# Fitting a helical minibinder to a nucleotidyl transferase domain

A tryptophan, the only one in the target, sits in a loop of the binding site, which also takes in a hydrophobic helix face and a cluster of aspartates. The target is a polymerase nucleotidyl transferase domain-containing protein from unclassified Theionarchaea, and the sequence may represent just one of its domains.

Target sequence: MKKVIQLRKKERKNLLEKAEKYLEKLKKRIGPLSGVVFGSVSRGDFNDASDIDIVVITEELPAHPVRRLEVLLTPWVPGIDPKGYTLSEFEQLKQKGNPFVQLVLEEGIVLIDEIGIFKNE

Starting binder, 64 residues: SEAERRFIRGAMALLRRIIAKRQRWYDALVAAGDDSASTRRAKRSLRLIIGYQRRTLEQLRRAQ

The two are predicted to dock like this:
């Protein structure tokens, strides 16, 4: 029991570290951002095949969805599934009660918050 | 451009693989018949995430 729990905690820590490395690479290219892991990794019910769900929030991103995705995938990291919002977009969707944004807020583990959207404590 | 078309094809292939994996995981949770709170949360999470990804896939398809 305790040994299995420790292995799961180590596996999750490794996945969160991978997500942090992705966000650091992206930050170097596009500037300040906030990054939130959610989905199976944040819940702890991931498996070996799971992709890491990350929301990236920054002040500016291309409006065109192809260009935006290209920015997010230009440090290509296998197993990272990024989703991007501008701060304005994220706040508007949050205010409207968007179900996907609510999921991120409910499940999210904040890895970086340079935009200052989330509580630091 | 050719670089843009290549990116779109690669991104669509990636999203299709991820969506397929998540759909199989969702279907497995349904088949297990477990009605626990944690299973309900996982199913809702998968449904919302797959929805987001399918909308992204459609945006890429339309940009071809």
């Amino acid at each position: 029991m305790k040994k299995v729990i420790q292995l799961r905690k180590k596996e999750r820590k490794n996945l969160l570290e991978k997500a942090e490395k992705y966000l650091e690479k992206l930050k170097k290219r596009i500037g300040p951002l906030s990054g939130v892991v959610f989905g199976s990794v944040s819940r702890g019910d991931f498996n070996d095949a799971s992709d890491i769900d990350i929301v990236v929030i920054t002040e500016e991103l291309p409006a065109h969805p192809v260009r935006r995705l290209e920015v997010l995938l230009t440090p290509w990291v296998p197993g990272i599934d990024p989703k991007g919002y501008t701060l304005s977009e994220f706040e508007q969707l949050k205010q409207k009660g968007n179900p996907f944004v609510q999921l991120v807020l409910e499940e999210g583990i904040v890895l970086i918050d340079e935009i200052g959207i989330f509580k630091n404590e | 451009s050719e670089a843009e078309r290549r990116f779109i094809r690669g991104a669509m292939a990636l999203l299709r693989r991820i969506i397929a994996k998540r759909q199989r995981w969702y279907d497995a949770l349904v088949a297990a018949g477990d009605d626990s709170a944690s299973t309900r949360r996982a199913k809702r999470s998968l449904r919302l995430i797959i929805g987001y990804q399918r909308r992204t896939l459609e945006q890429l398809r339309r940009a071809q």

Structures and outcomes here are computed, not measured: each change in binding reflects how a model judges that variant's interface.

The binder meets the target with two helices. Every round makes one or more substitutions in the incumbent, the best design so far, and compares the variant with it.

## Along helix 2

Round 1. What does p.Thr56Val do in the binder's second helix?

Result: The modelled interface deteriorates sharply. Threonine and valine both only graze target Leu69, so local contacts explain little. Farther away, binder Arg44 loses its salt bridge to target Glu106, and binder Ser45 its hydrogen bond to Glu107. Exchanging a hydroxyl for a methyl may shift how the helix sits.

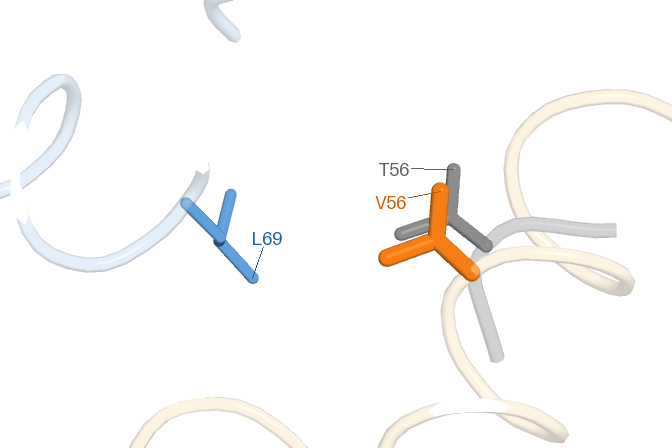
Binder p.Thr56Val beside target Leu69, with the old side chain gray, the new one orange and target residues blue. The close-ups each come from a single predicted structure, whose polar contacts are dashed; the text follows the consensus of the predictions, so the two can differ.

Round 2. How does p.Tyr52Trp fare, one turn earlier?

Result: It underperforms in silico. Tryptophan lies against target Lys83 and Phe100, as tyrosine does, but binder Ser45 no longer hydrogen-bonds to target Glu107. The larger ring finds no new partner and may displace the helix.

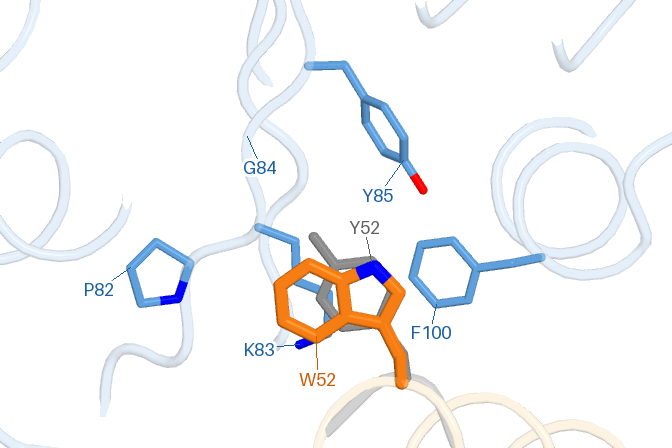
Binder p.Tyr52Trp with target Lys83, Tyr85 and Phe100.

Round 3. What follows from p.Ser45Lys?

Result: This substitution is expected to hurt badly. Serine hydrogen-bonds to target Arg43 and Glu107 while resting on Leu103. Lysine keeps the Leu103 contact and forms a salt bridge with Glu107, but brings positive charge close to Arg43. The bridge from binder Arg44 to target Glu106 also disappears. Repulsion and extra length probably outweigh the new ion pair.

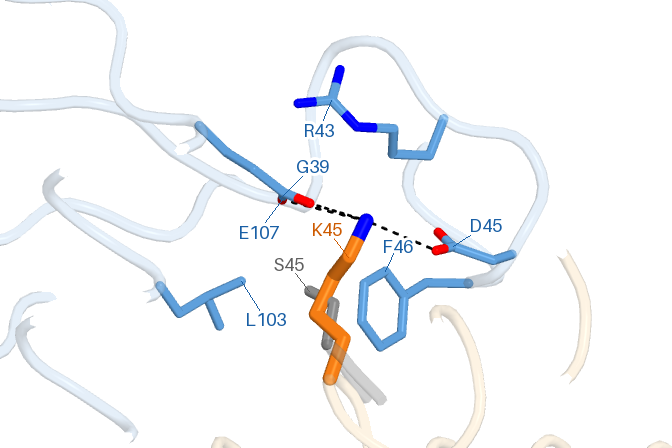
Binder p.Ser45Lys with target Arg43, Leu103 and Glu107.

## Across both helices

Round 4. In helix 1, what is the effect of p.Phe7Thr?

Result: The variant underperforms heavily in silico. Phenylalanine spreads across target Val66, Leu69, Glu70 and Leu73, a largely nonpolar helix face that a small polar residue would probably leave uncovered. The variant's placement is too uncertain for its contacts to be described.

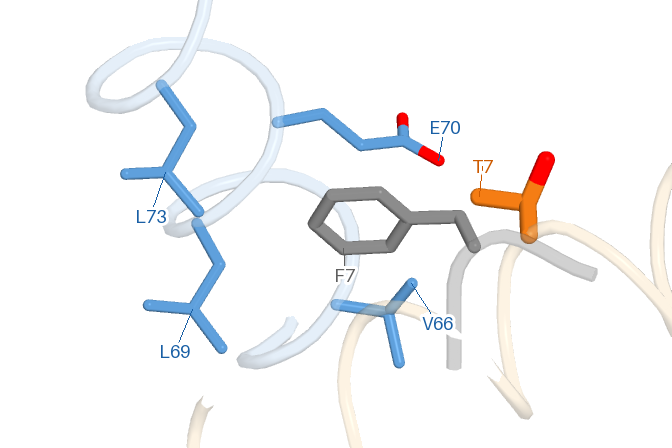
Binder p.Phe7Thr with target Val66, Leu69, Glu70 and Leu73.

Round 5. And p.Phe7Leu?

Result: Again the modelled interface deteriorates greatly, with no reliable binding arrangement. Leucine is hydrophobic too, which suggests that this target surface needs the breadth or flatness of the phenylalanine ring.

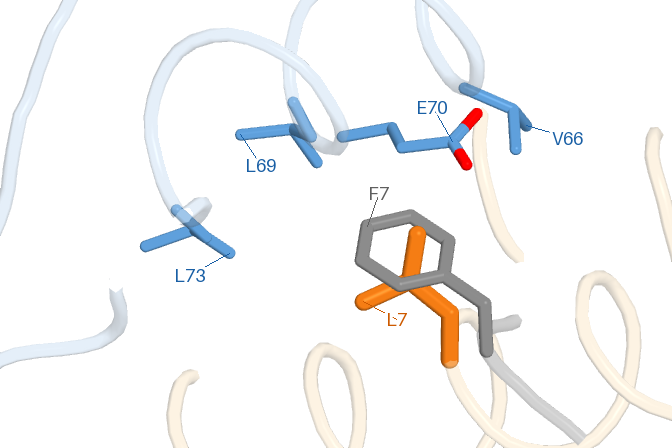
Binder p.Phe7Leu with target Val66, Leu69, Glu70 and Leu73.

Round 6. Back on helix 2, how does p.Ser45Leu compare?

Result: It is expected to hurt severely, and the binder cannot be placed with confidence. Leucine cannot reproduce serine's hydrogen bonds to target Arg43 and Glu107. Taken with lysine, it points to a position suited to a small hydroxyl side chain.

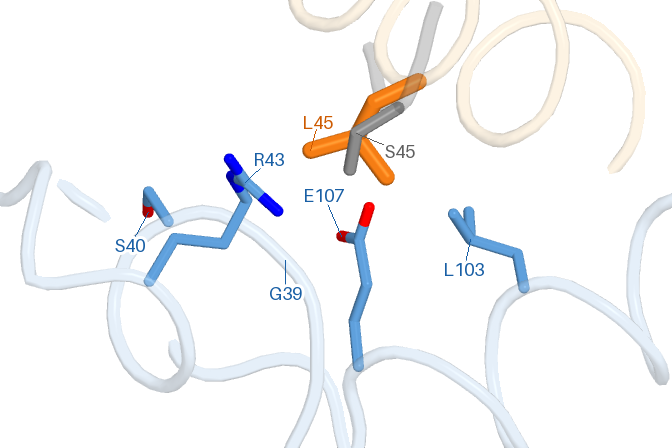
Binder p.Ser45Leu with target Arg43, Leu103 and Glu107.

Round 7. What happens with p.Glu4Gln, near the binder's N terminus?

Result: The modelled interface deteriorates. Glutamate makes a salt bridge with target Arg67, whereas neutral glutamine merely brushes Val66 and Arg67. Losing the ion pair with nothing to compensate plausibly accounts for the cost in this design.

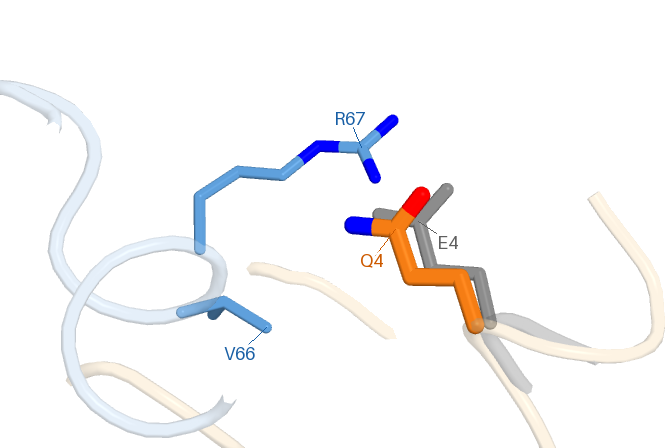
Binder p.Glu4Gln with target Val66 and Arg67.

Round 8. What does p.Arg55Gln do in helix 2?

Result: It outperforms the starting design in silico and becomes the incumbent. Neither side chain has a lasting contact with the target, and elsewhere binder Ile49 drops its contact with target Asp53. The contacts do not explain the gain.

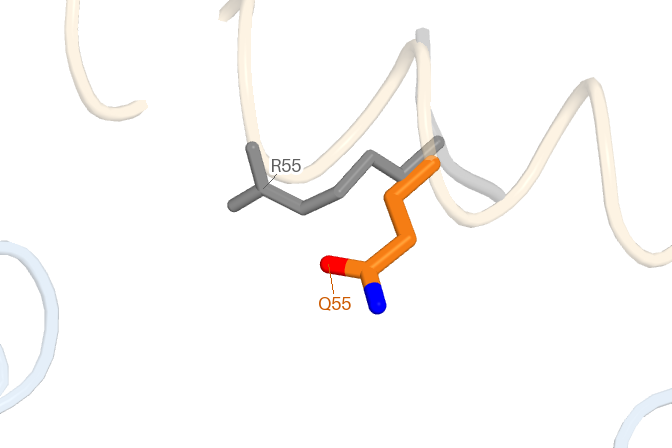
Binder p.Arg55Gln, with no target residue near enough to draw.

Round 9. How does p.Leu60Met fare near the end of that helix?

Result: A large deterioration of the modelled interface follows. Both residues rest on target Val66 and Leu69, and binder Ile18 even gains a contact with target Asp81, so the contacts offer no clear cause. Branched leucine may simply fit this patch better than flexible methionine.

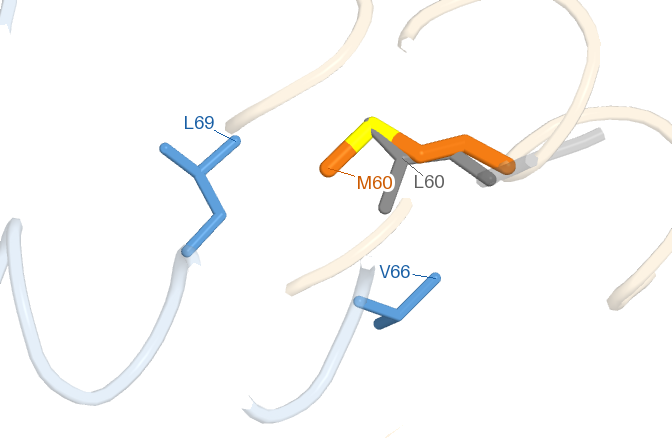
Binder p.Leu60Met with target Val66 and Leu69.

## Facing the target's aspartates

Round 10. What comes of p.Ile18Tyr in the middle of helix 1?

Result: The modelled interface holds about level, so the incumbent stays. Isoleucine touches target Asp51. Tyrosine touches Asp51 and Asp81 and hydrogen-bonds to the backbone of Ile80. Reaching more of the target is evidently not enough here.

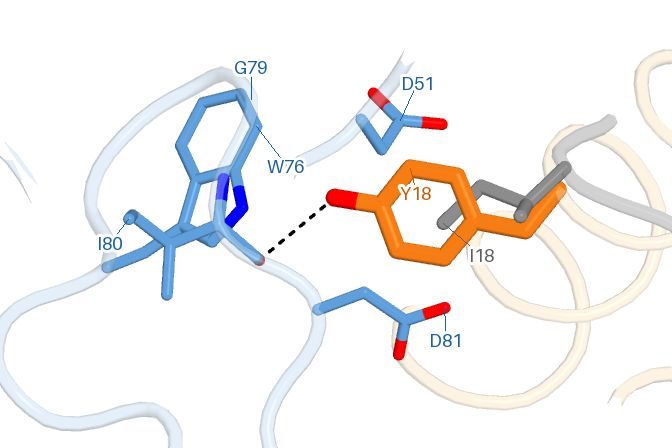
Binder p.Ile18Tyr with target Asp51, Ile80 and Asp81.

Round 11. What about p.Ile18Arg?

Result: The modelled interface improves, and Arg18 is carried forward. Arginine makes the same contacts as tyrosine, including the bond to the target's Ile80 backbone, and adds salt bridges to Asp51 and Asp81. The comparison suggests that positive charge is what this acidic patch rewards.

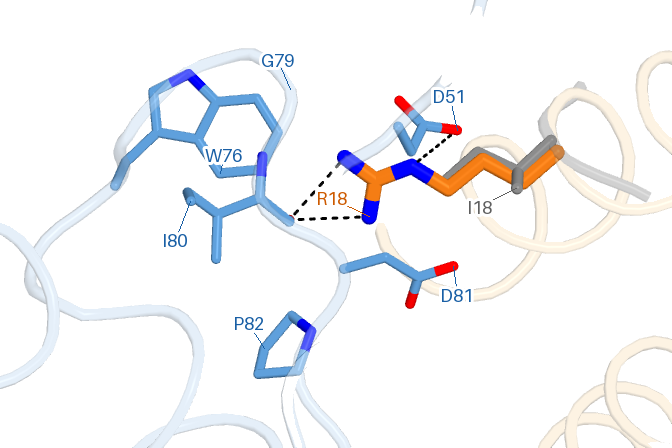
Binder p.Ile18Arg with target Asp51, Ile80 and Asp81.

Round 12. How do p.Phe7Arg, p.Arg18Tyr and p.Ala42Tyr perform together?

Result: The combination underperforms the incumbent by a wide margin in silico. Binder Arg7 pairs with target Glu70 but abandons Val66, Leu69 and Leu73. Tyr18 gives up the aspartate salt bridges. Tyr42, in helix 2, only skims target Arg43 and Asp45, as alanine does, along with Ser50.

Binder Leu14 also loses target Trp76, and binder Trp25 loses target Ser40 and Asp45. Earlier rounds make positions 7 and 18 likely contributors, but the damage cannot be apportioned.

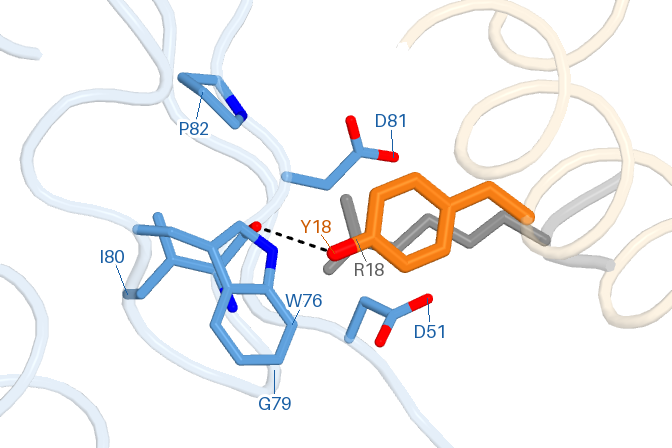
The p.Arg18Tyr substitution with target Asp51, Ile80 and Asp81.

## From the target's Asp45 loop to its Val66 helix

Round 13. What does p.Ala37Leu bring to helix 2?

Result: It is expected to make little difference and is not retained. Neither residue engages the target consistently, so the larger side chain apparently has nothing there to pack against.

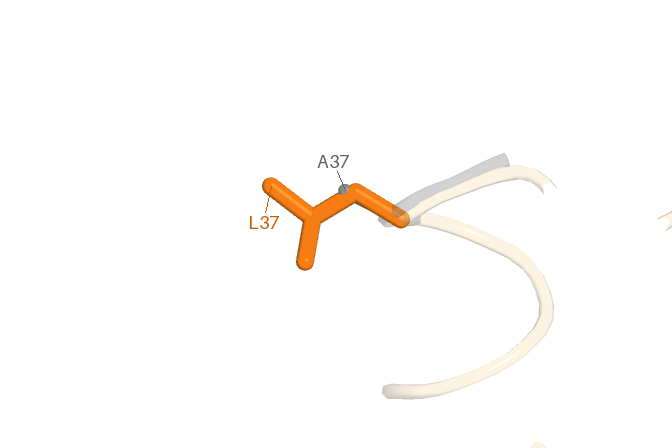
Binder p.Ala37Leu, with no target residue within drawing distance.

Round 14. How does p.Trp25Arg compare, late in helix 1?

Result: It roughly matches the incumbent in silico and is set aside. Tryptophan lies on target Ser40 and Asp45, while arginine makes only glancing contact with Asp45. The ring's packing seems to contribute little.

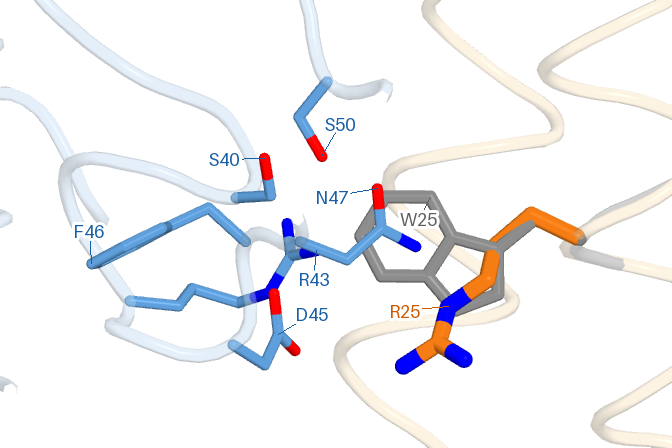
Binder p.Trp25Arg with target Ser40, Asp45 and Asn47.

Round 15. What is the joint effect of p.Ile8Leu, p.Ser45Lys and p.Ala63Leu?

Result: Together they are expected to hurt greatly. Binder Leu8 has a looser contact with target Val66 than isoleucine has. Leu63 settles on target Pro65, where alanine only grazes His64 and Val66. Lys45 touches target Gly39 and Leu103 and pairs with Asp45, but it forfeits serine's hydrogen bonds and again approaches positively charged Arg43.

Binder Leu60 trades target Leu69 for Pro65, and binder Trp25 loses target Ser40. Round 3 makes Lys45 a suspect, although the other substitutions are untested alone.

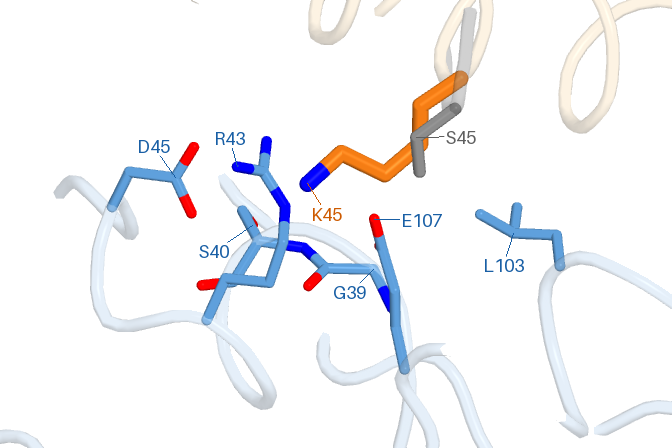
The p.Ser45Lys substitution with target Gly39, Arg43, Asp45 and Leu103.

Round 16. What does p.Arg41Lys do in helix 2?

Result: The modelled interface is essentially unchanged, and the incumbent stands. Arginine just reaches target Glu107, and lysine has no regular partner. The charge is preserved, and so marginal a contact appears dispensable.

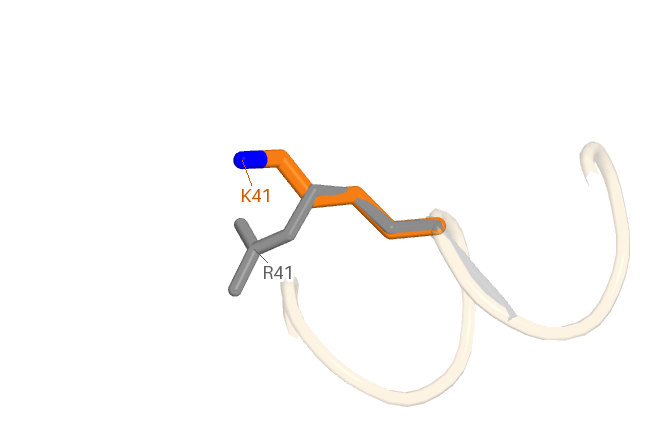
Binder p.Arg41Lys, with no target residue close enough to appear.

Round 17. How does p.Trp25Asp fare?

Result: It performs on a par with the incumbent in silico and is not adopted. Aspartate replaces the ring's contacts on target Ser40 and Asp45 with a hydrogen bond to Asn47. Aromatic, basic and acidic residues all fare similarly here, suggesting a permissive position.

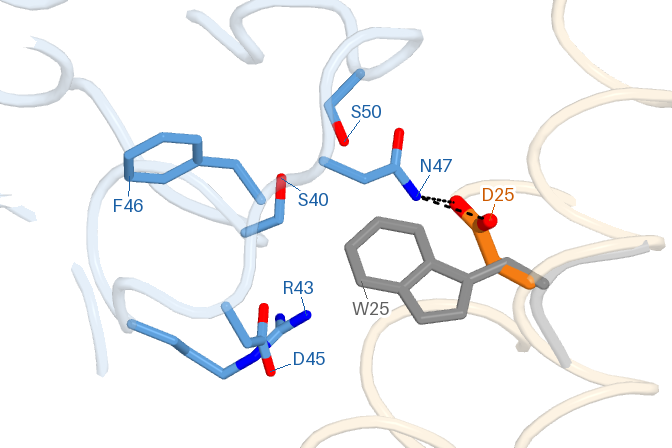
Binder p.Trp25Asp with target Ser40, Asp45 and Asn47.

Round 18. What happens when helix 1 takes p.Glu4Ile, p.Arg22Lys and p.Trp25Arg at once?

Result: The set is expected to help, and all three enter the incumbent. Before this change, binder Glu4 rests on target Val66 and no longer bridges to Arg67, which may be why it can now be replaced. Ile4 touches Val66 only lightly.

Binder Arg22 forms salt bridges with target Asp53 and Asp81 but sits near positively charged Lys83. The shorter Lys22 keeps the Asp53 bridge and avoids that encounter. Arg25 exchanges tryptophan's packing for a hydrogen bond to the backbone of target Asp45, and binder Ile49 regains target Asp53. Reduced repulsion is a plausible benefit, but no single substitution can be credited, and Arg25 alone is neutral in round 14.

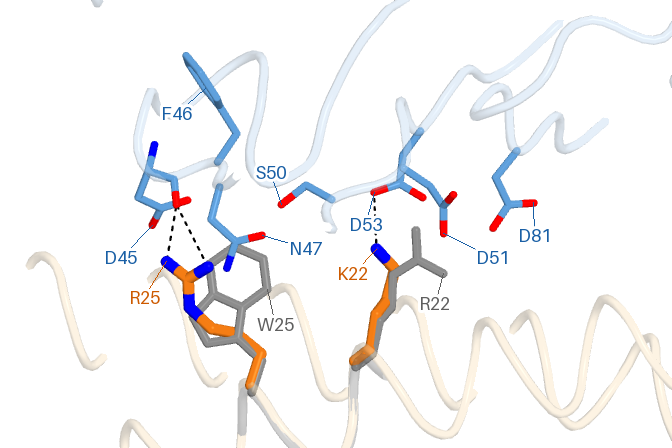
The p.Trp25Arg and p.Arg22Lys substitutions with target Asp45, Asp51, Asp53 and Asp81.

Round 19. What is the effect of p.Ile8Gln in helix 1?

Result: The modelled interface stays much the same, so Ile8 remains. Glutamine lies against target Val66 as isoleucine does, presumably using the nonpolar stem of its side chain. Binder Leu60 adds a contact with target Pro65, without evident benefit.

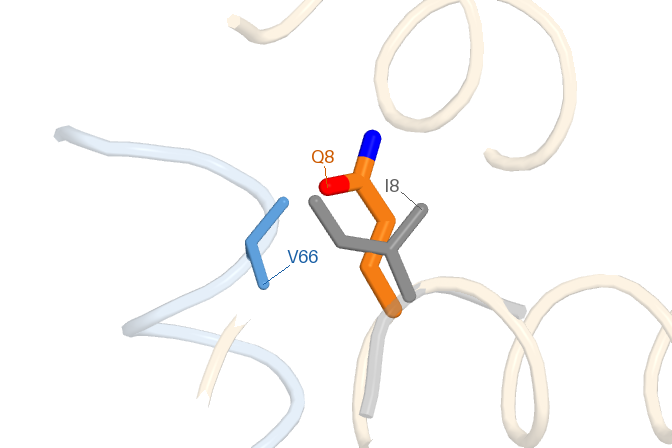
Binder p.Ile8Gln with target Val66.

## The whole interface

The best design is the incumbent from round 18, carrying p.Glu4Ile, p.Ile18Arg, p.Arg22Lys, p.Trp25Arg and p.Arg55Gln. It far outperforms the starting design in silico, and its interface is predicted with confidence.

Final binder: SEAIRRFIRGAMALLRRRIAKKQRRYDALVAAGDDSASTRRAKRSLRLIIGYQRQTLEQLRRAQ

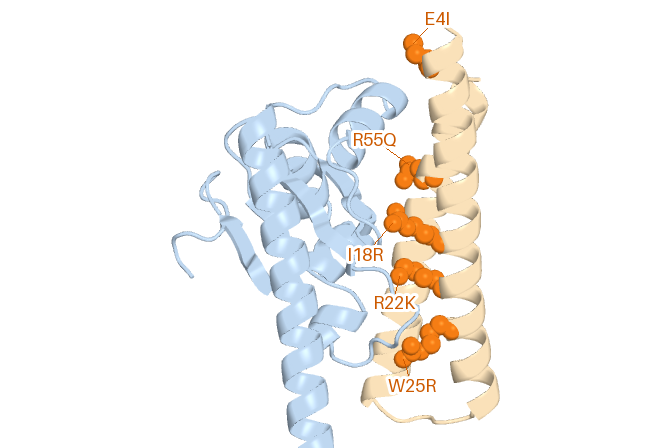
The final complex, with the target pale blue, the binder pale orange and side chains that differ from the start as orange spheres.

On the target's Val66, Leu69 and Leu73 face, the predictions favor closely fitted nonpolar side chains: the ring of binder Phe7 and the branched Leu60. At the aspartates they favor positive charge, with binder Arg18 reaching target Asp51 and Asp81, accompanied by Lys21 on Asp51 and Lys22 on Asp53.

Along helix 2, they favor a small Ser45 bonding to target Arg43 and Glu107, Tyr52 against Lys83, Tyr85 and Phe100, and Thr56 over valine. Gln55 is preferred to arginine for unclear reasons. Other modelled contacts are never tested directly, including binder Leu14 on target Trp76, Arg44 with Glu106, Leu48 on Pro99 and Leu103, Ile49 on Phe38, and Gln53 with Asp81.

Binder positions 8, 25, 37 and 41 tolerate the single substitutions tried. The predictions argue against removing the ring at position 7, enlarging position 45 or 52, using methionine at 60, and placing positive charge beside target Arg43.